User: The target is a TRASH domain-containing protein from Pirellulaceae.

Target sequence: MLIAALLITATATSVRAQELSEHDKIHVAVQEICPISGQKLGSMGTPLKVKIGEEIVFVCCKGCLKKQVNPTHWATIHNNFAKAQGICPVMENKLSAKAKWTIVDGQIFYVCCPPCTEKIAKDPKAYMKKLDELYLASLKSAQK

Starting minibinder: QEERESFKEGKLYFFKHEGIYYVMLILLDKKGNYHYMFEGSDDEREARRFLRRFRREMRRYLRRIQ

Predicted starting complex, target first:
Amino acid sequence: MLIAALLITATATSVRAQELSEHDKIHVAVQEICPISGQKLGSMGTPLKVKIGEEIVFVCCKGCLKKQVNPTHWATIHNNFAKAQGICPVMENKLSAKAKWTIVDGQIFYVCCPPCTEKIAKDPKAYMKKLDELYLASLKSAQK
Amino acid sequence: QEERESFKEGKLYFFKHEGIYYVMLILLDKKGNYHYMFEGSDDEREARRFLRRFRREMRRYLRRIQ
């Protein structure tokens, strides 16, 4: 009855650390390490999606939730994101060492110039799809 | 003024990693949660401007009034 349904629902809703979407799996693979522990994501079970600062990122386990980000690991995952993106998603030109970035809906995007940030902000769903495509292409290229 | 978290500690980091200068402000609130501000630049002068701004912001966040 309702009590049994509530118990099942509560159990299902407590599995936040479990199901990663295809989008999430791509982002985990690009991020590679936990910004808190430095461990490879997946080595301690299913990575947890969390918000750190303005960004949605992944950590290796629940034990990291009350610990401080390691600054060097944070820099490493940013380098991983930039490399996997490779191009400005608006202008489609190669990102230089001086590329800028913006965060929209918890996602970092690297851009060649400030006007590109406005375009991403106007259509974040379209640019998120573009980013996932760039990430996936980068991952496939690296595995050949 | 927006609603402000009560903070008990602040740590300000400035470091170079693979050609990029990073500025990181980490604030610990009284509930034990961490809050973060990040900036980075390949230009040290620009990064030091971020560092000065983050130092001012750290002082403002650690004030007890508000």

Every structure and outcome here is a computed prediction, not a measurement.

The binder's strand residue Tyr22 rests against target Ala75, and its helix residue Glu46 forms a salt bridge with target Lys100. If Tyr22Lys and Glu46Pro were the only changes, would binding remain the same?

Expert: No, predicted binding would decrease sharply, and no reliable bound arrangement emerges. Lost packing, the missing salt bridge and a proline disrupting the helix could all contribute. The starting design remains the baseline.

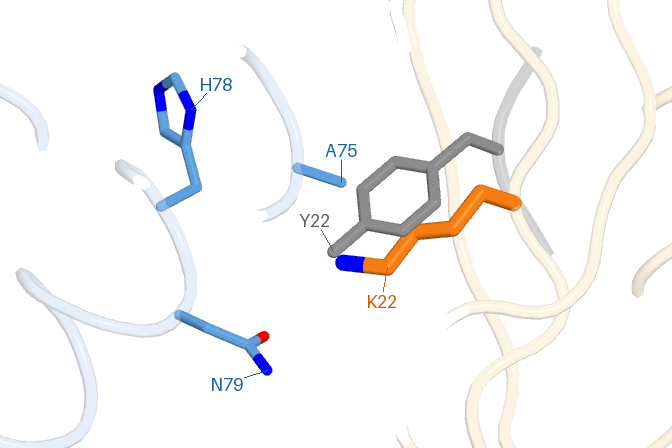
Tyr22Lys is shown with the old side chain in gray, the new one in orange, and target Ala75, His78 and Asn79 in blue. Throughout, dashed lines are the polar contacts of just the one model drawn; a bond that most other predictions lack is treated as absent in the text.

User: Binder Glu2, in a loop, has no stable target contact. Is Glu2Ile an upgrade when paired with Tyr22Phe, beside target Ala75?

Expert: No, a predicted downgrade, so both are dropped. Binder Phe22 still meets target Ala75, and Ile2 only grazes target Thr72. Binder Met24 gains contact with target Val69, but Tyr13 loses its hydrogen bond to target Gln68, which may be the greater cost.

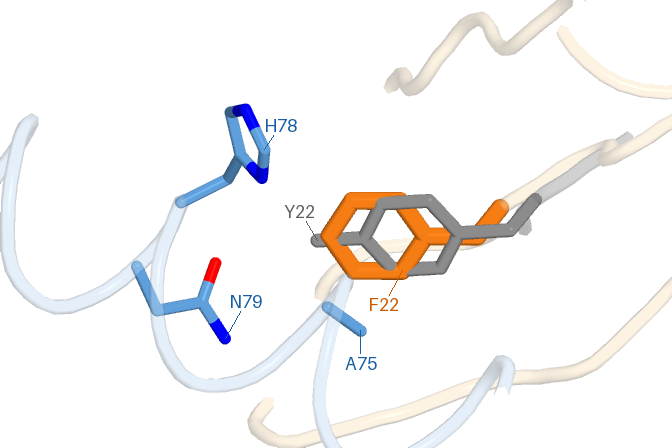
Tyr22Phe appears with target Ala75, His78 and Asn79.

User: On the binder's strands, Phe15 covers target Pro71 and Ala75, while Asn33 hydrogen-bonds to target Lys66. Determine whether binding rises after Phe15Leu and Asn33Glu.

Expert: Yes, predicted binding rises, and this design becomes the baseline. Leu15 keeps only target Pro71, Glu33 has no lasting partner, and binder Glu18 now touches target Asn79 without its former hydrogen bond. These contacts don't explain the gain.

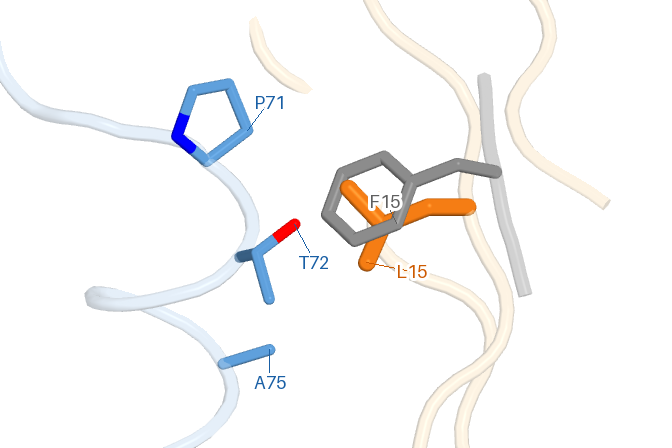
Phe15Leu appears with target Pro71, Thr72 and Ala75.

User: Also on the strands, binder His17 lies against target Ala75, Thr76 and Asn79, and binder Ile26 against target Gln68. With only His17Thr and Ile26Thr, would binding stay the same?

Expert: No, it would be expected to decrease, so the baseline stands. Thr26 still touches target Gln68, but Thr17 reaches only target Ala75. Reduced coverage of the target helix may outweigh a new salt bridge from binder Glu18 to target Lys83, though neither mutation is isolated.

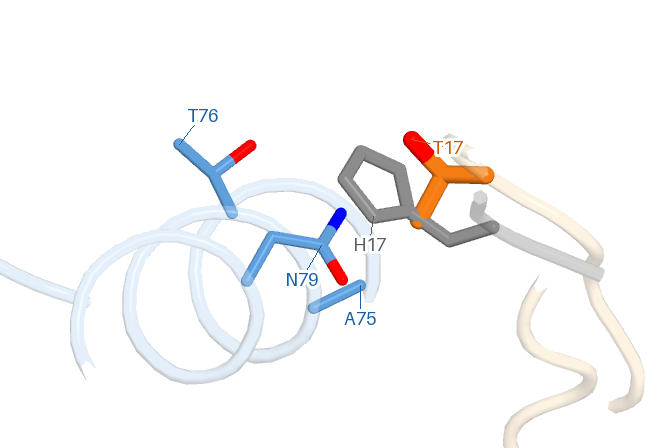
His17Thr appears with target Ala75, Thr76 and Asn79.

User: Is Ile26Ser alone, at that same contact with target Gln68, an upgrade?

Expert: Yes, a predicted upgrade, and it joins the baseline. Ser26 stays against target Gln68 and adds a hydrogen bond that neither isoleucine nor threonine shows. Binder Tyr13 and Met24 also settle against that glutamine, although Met24 leaves target Trp74. A small polar side chain probably satisfies the amide while making room for its neighbors.

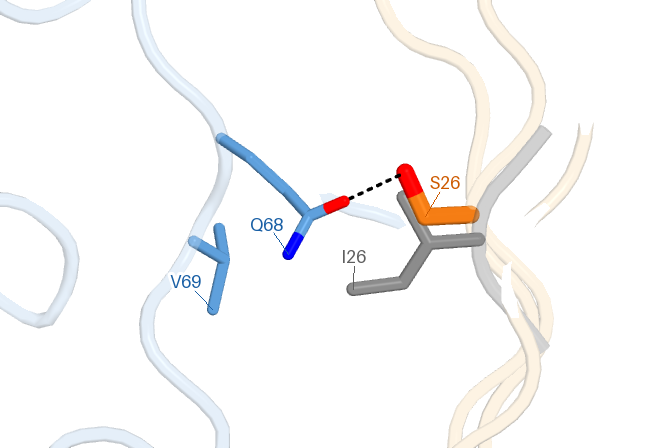
Ile26Ser appears with target Gln68 and Val69.

User: Binder loop residue Glu18 touches target Asn79, and Tyr22 now contacts target Ala75 and His78. Determine whether binding rises after Glu18Asn and Tyr22Phe.

Expert: No, it stays about flat in the prediction, and neither is kept. Both new side chains retain the old partners, which may explain the tolerance, although binder Ile20 loses contact with target Trp101.

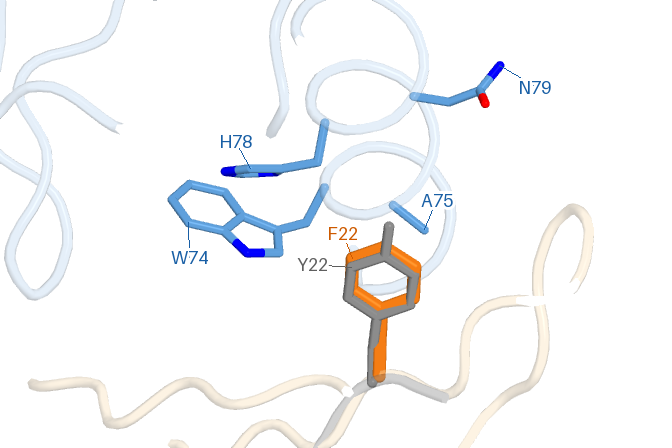
Tyr22Phe appears with target Trp74, Ala75, His78 and Asn79.

User: If Tyr22Phe, facing target Ala75 and His78, were the only difference from the baseline, would binding remain the same?

Expert: Yes, predicted binding would be about the same, so tyrosine stays. Phe22 preserves both contacts, while binder Glu18 forms a hydrogen bond to target Asn79 and a salt bridge to target Lys83. The ring seems sufficient here without its hydroxyl.

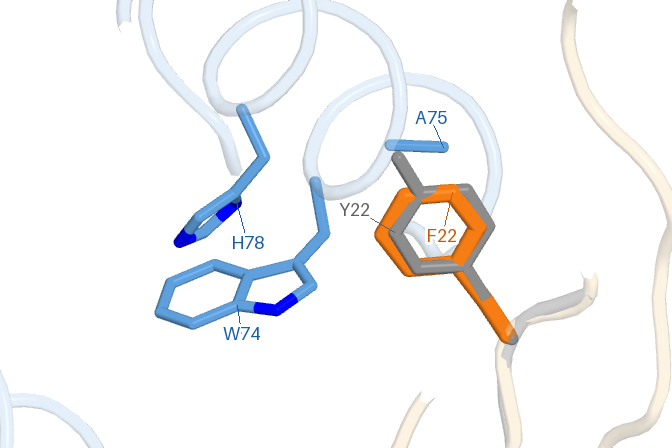
Tyr22Phe appears with target Trp74, Ala75 and His78, with the old binder overlaid on the new pose.

User: Binder strand residue Tyr13 hydrogen-bonds to target Gln68 and leans on both it and target Pro71. Is Tyr13Ile an upgrade?

Expert: No, a predicted downgrade, and it is discarded. Ile13 retains only target Pro71, and the binder's His17 and Ile20 lose target Thr76 and Trp101, respectively. Isoleucine lacks both the reach and the hydroxyl that likely suit tyrosine to the glutamine.

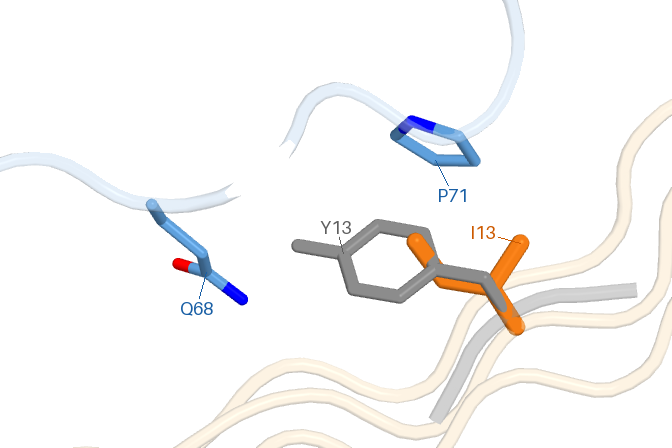
Tyr13Ile appears with target Gln68 and Pro71.

User: Binder Leu15 sits on target Pro71, and His17 on target Ala75 and Thr76. Determine whether binding rises after Leu15Phe and His17Val.

Expert: No, predicted binding falls steeply, and the baseline holds. Phe15 keeps target Pro71, but Val17 meets only target Ala75. Binder Ile20 and Tyr22 also lose target Trp101 and His78, respectively. A bulkier residue beside a shorter one may seat the sheet poorly against the target helix.

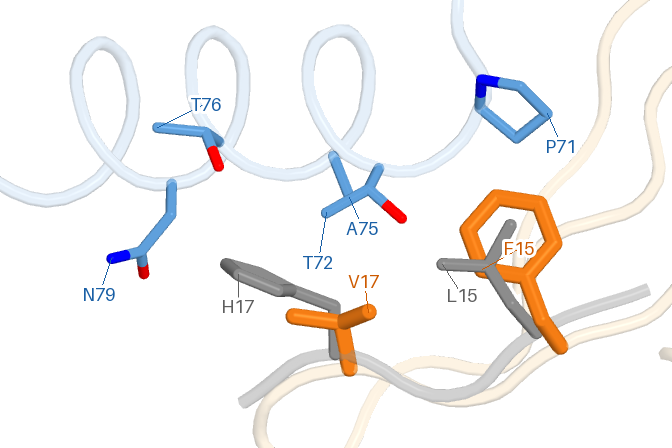
Leu15Phe and His17Val appear with target Pro71, Thr72, Ala75, Thr76 and Asn79.

User: Binder strand residue Tyr34 lies along target Lys67 and Gln68, and Glu18 touches target Asn79. Would binding be unchanged with just Glu18Asn and Tyr34Ile?

Expert: No, it is predicted to decrease, so neither carries forward. Asn18 keeps target Asn79, but Ile34 merely brushes target Lys66, Lys67 and Gln68, and binder Tyr13 lets go of that glutamine. Since Glu18Asn is tolerated alongside Tyr22Phe, the missing ring is the likelier cause.

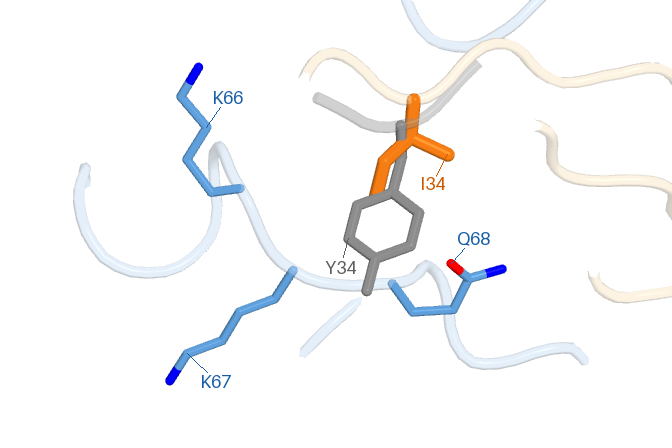
Tyr34Ile appears with target Lys66, Lys67 and Gln68.

User: Phe7, on the binder's first strand, has no consistent target contact. Is Phe7Tyr an upgrade together with Tyr22Phe, next to target Ala75 and His78?

Expert: No, more of a predicted sidegrade, leaving the baseline as it is. Tyr7 finds no regular partner and Phe22 keeps both contacts, so neither hydroxyl appears to matter much.

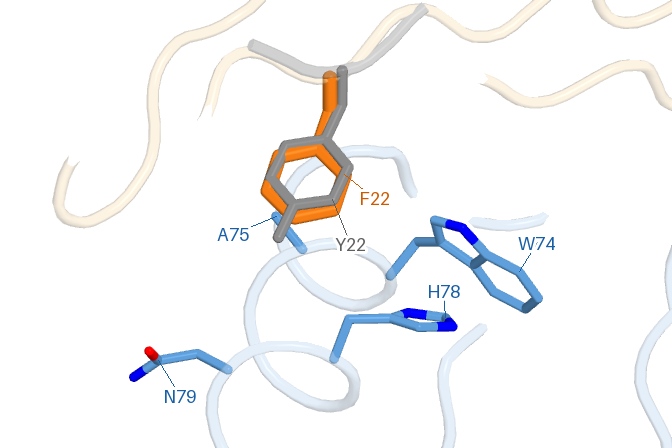
Tyr22Phe is drawn with target Trp74, Ala75, His78 and Asn79.

User: Arg45, in the binder's helix, also lacks a stable target partner. Determine whether binding rises after Arg45Lys plus the same Tyr22Phe mutation.

Expert: No, computed binding stays roughly flat, and neither is adopted. Lys45 preserves the charge without engaging the target, and Phe22 again meets target Ala75 and His78. Both swaps are probably too conservative to matter.

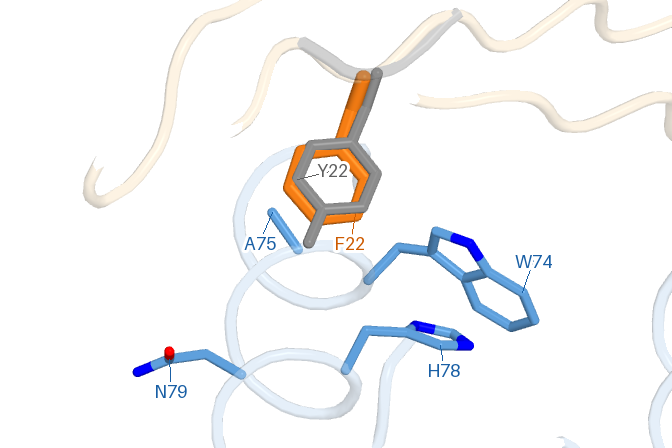
Tyr22Phe is shown beside target Trp74, Ala75, His78 and Asn79.

User: Binder strand residue Ser41 just skims target Trp101. If Ser41Trp were the only change, would binding remain the same?

Expert: No, predicted binding would drop greatly, so serine stays. Trp41 makes no lasting contact, while binder Tyr13, Ile20 and Tyr22 lose their packing against target Gln68, Trp101 and His78, respectively. Such scattered losses suggest that the large ring shifts how the binder sits.

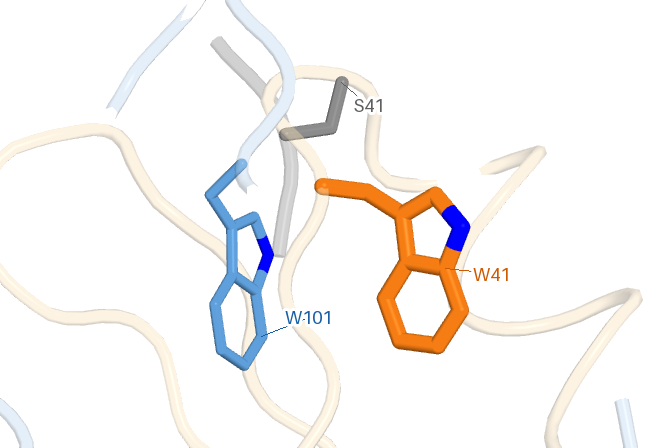
Ser41Trp appears with target Trp101.

User: Binder Glu18 contacts target Asn79, while strand residue Met37 has no steady partner on the target. Is Glu18Asn with Met37Arg an upgrade?

Expert: No, a sidegrade by prediction, and the baseline is unchanged. Asn18 hydrogen-bonds to target Asn79, binder Tyr36 gains target Gln68, and Arg37 stays unengaged. The new hydrogen bond may do little more than replace bonds to water.

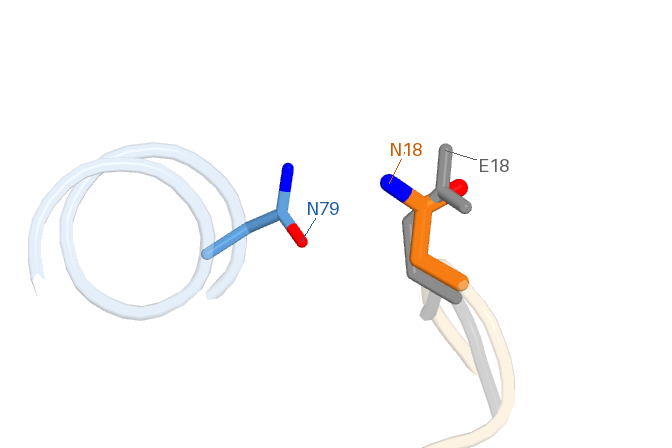
Glu18Asn appears with target Asn79.

User: In the binder's loops, Glu2 still has no stable contact and Glu18 rests on target Asn79. Determine whether binding rises after Glu2Ile and Glu18Asn.

Expert: Yes, predicted binding rises, and both enter the baseline. Ile2 settles on target Pro71, Asn18 both packs against and hydrogen-bonds to target Asn79, and binder Tyr36 gains target Gln68. Nonpolar contact with the proline plausibly helps, since Ile2 misses it in the earlier, unfavorable pairing with Tyr22Phe. Neither mutation is tried alone, so the credit belongs to the pair.

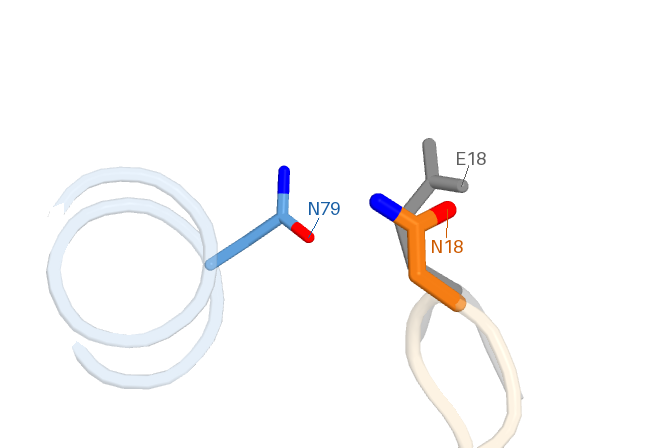
Glu18Asn is drawn beside target Asn79.

User: Binder Leu15 still touches target Pro71, and His17 now meets target Ala75 and Asn79. If Leu15Phe and His17Val were the only differences from this baseline, would binding remain the same?

Expert: No, predicted binding would again decrease sharply, and both are rejected. Phe15 holds target Pro71, while Val17 keeps target Ala75 but loses Asn79. Valine may be too short, although the restored phenylalanine could share the blame.

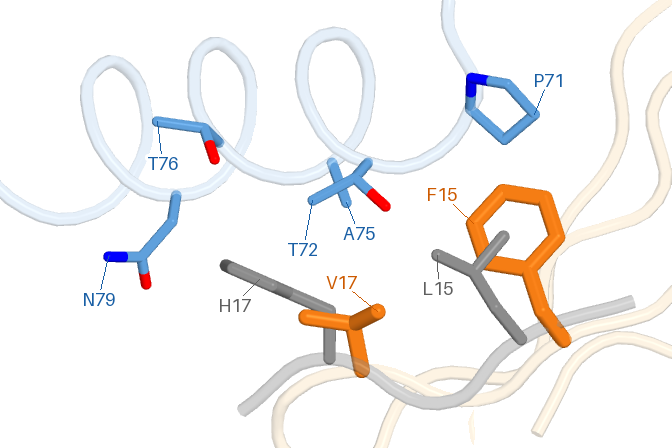
His17Val and Leu15Phe appear with target Pro71, Thr72, Ala75, Thr76 and Asn79.

User: Which design is best overall?

Expert: The one carrying Glu2Ile, Phe15Leu, Glu18Asn, Ile26Ser and Asn33Glu. It has a confidently modelled interface and is predicted to bind far better than the start.

Final sequence: QIERESFKEGKLYFLKHNGIYYVMLSLLDKKGEYHYMFEGSDDEREARRFLRRFRREMRRYLRRIQ

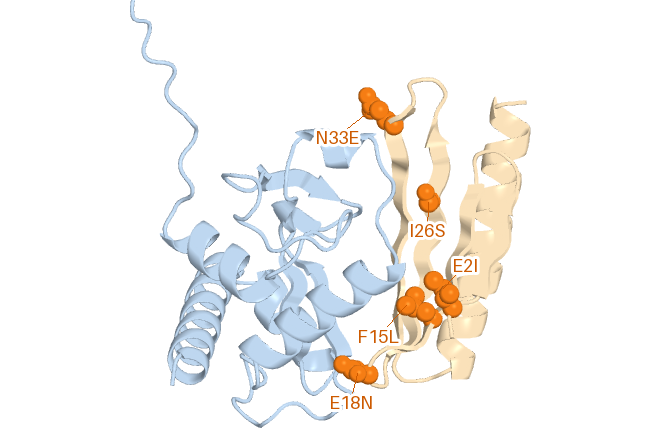
The whole final complex shows the target in pale blue and the binder in pale orange, with side chains that differ from the start as orange spheres.

User: What does this target want from a binder?

Expert: The predictions favor a sheet that surrounds target Gln68, using a small hydrogen-bonding serine at binder position 26 and tyrosines at 13 and 34. Along the target helix, they favor aliphatic Ile2 and Leu15 against target Pro71, His17 against target Ala75, and Asn18 against target Asn79, though these preferences come from paired mutations. Binder position 22 accepts either tyrosine or phenylalanine once Ser26 and the earlier gains are in place.

Binder Ile20, Met24, Tyr36 and Phe38 supply further hydrophobic contact, and Asp42 forms a salt bridge with target Lys100, but no design varies them.

The predictions argue against isoleucine at binder position 13, tryptophan at 41, and the combination of Lys22 with Pro46. With less certainty about the individual cause, they also disfavor losing the ring at 34 or placing a short, branched side chain at 17.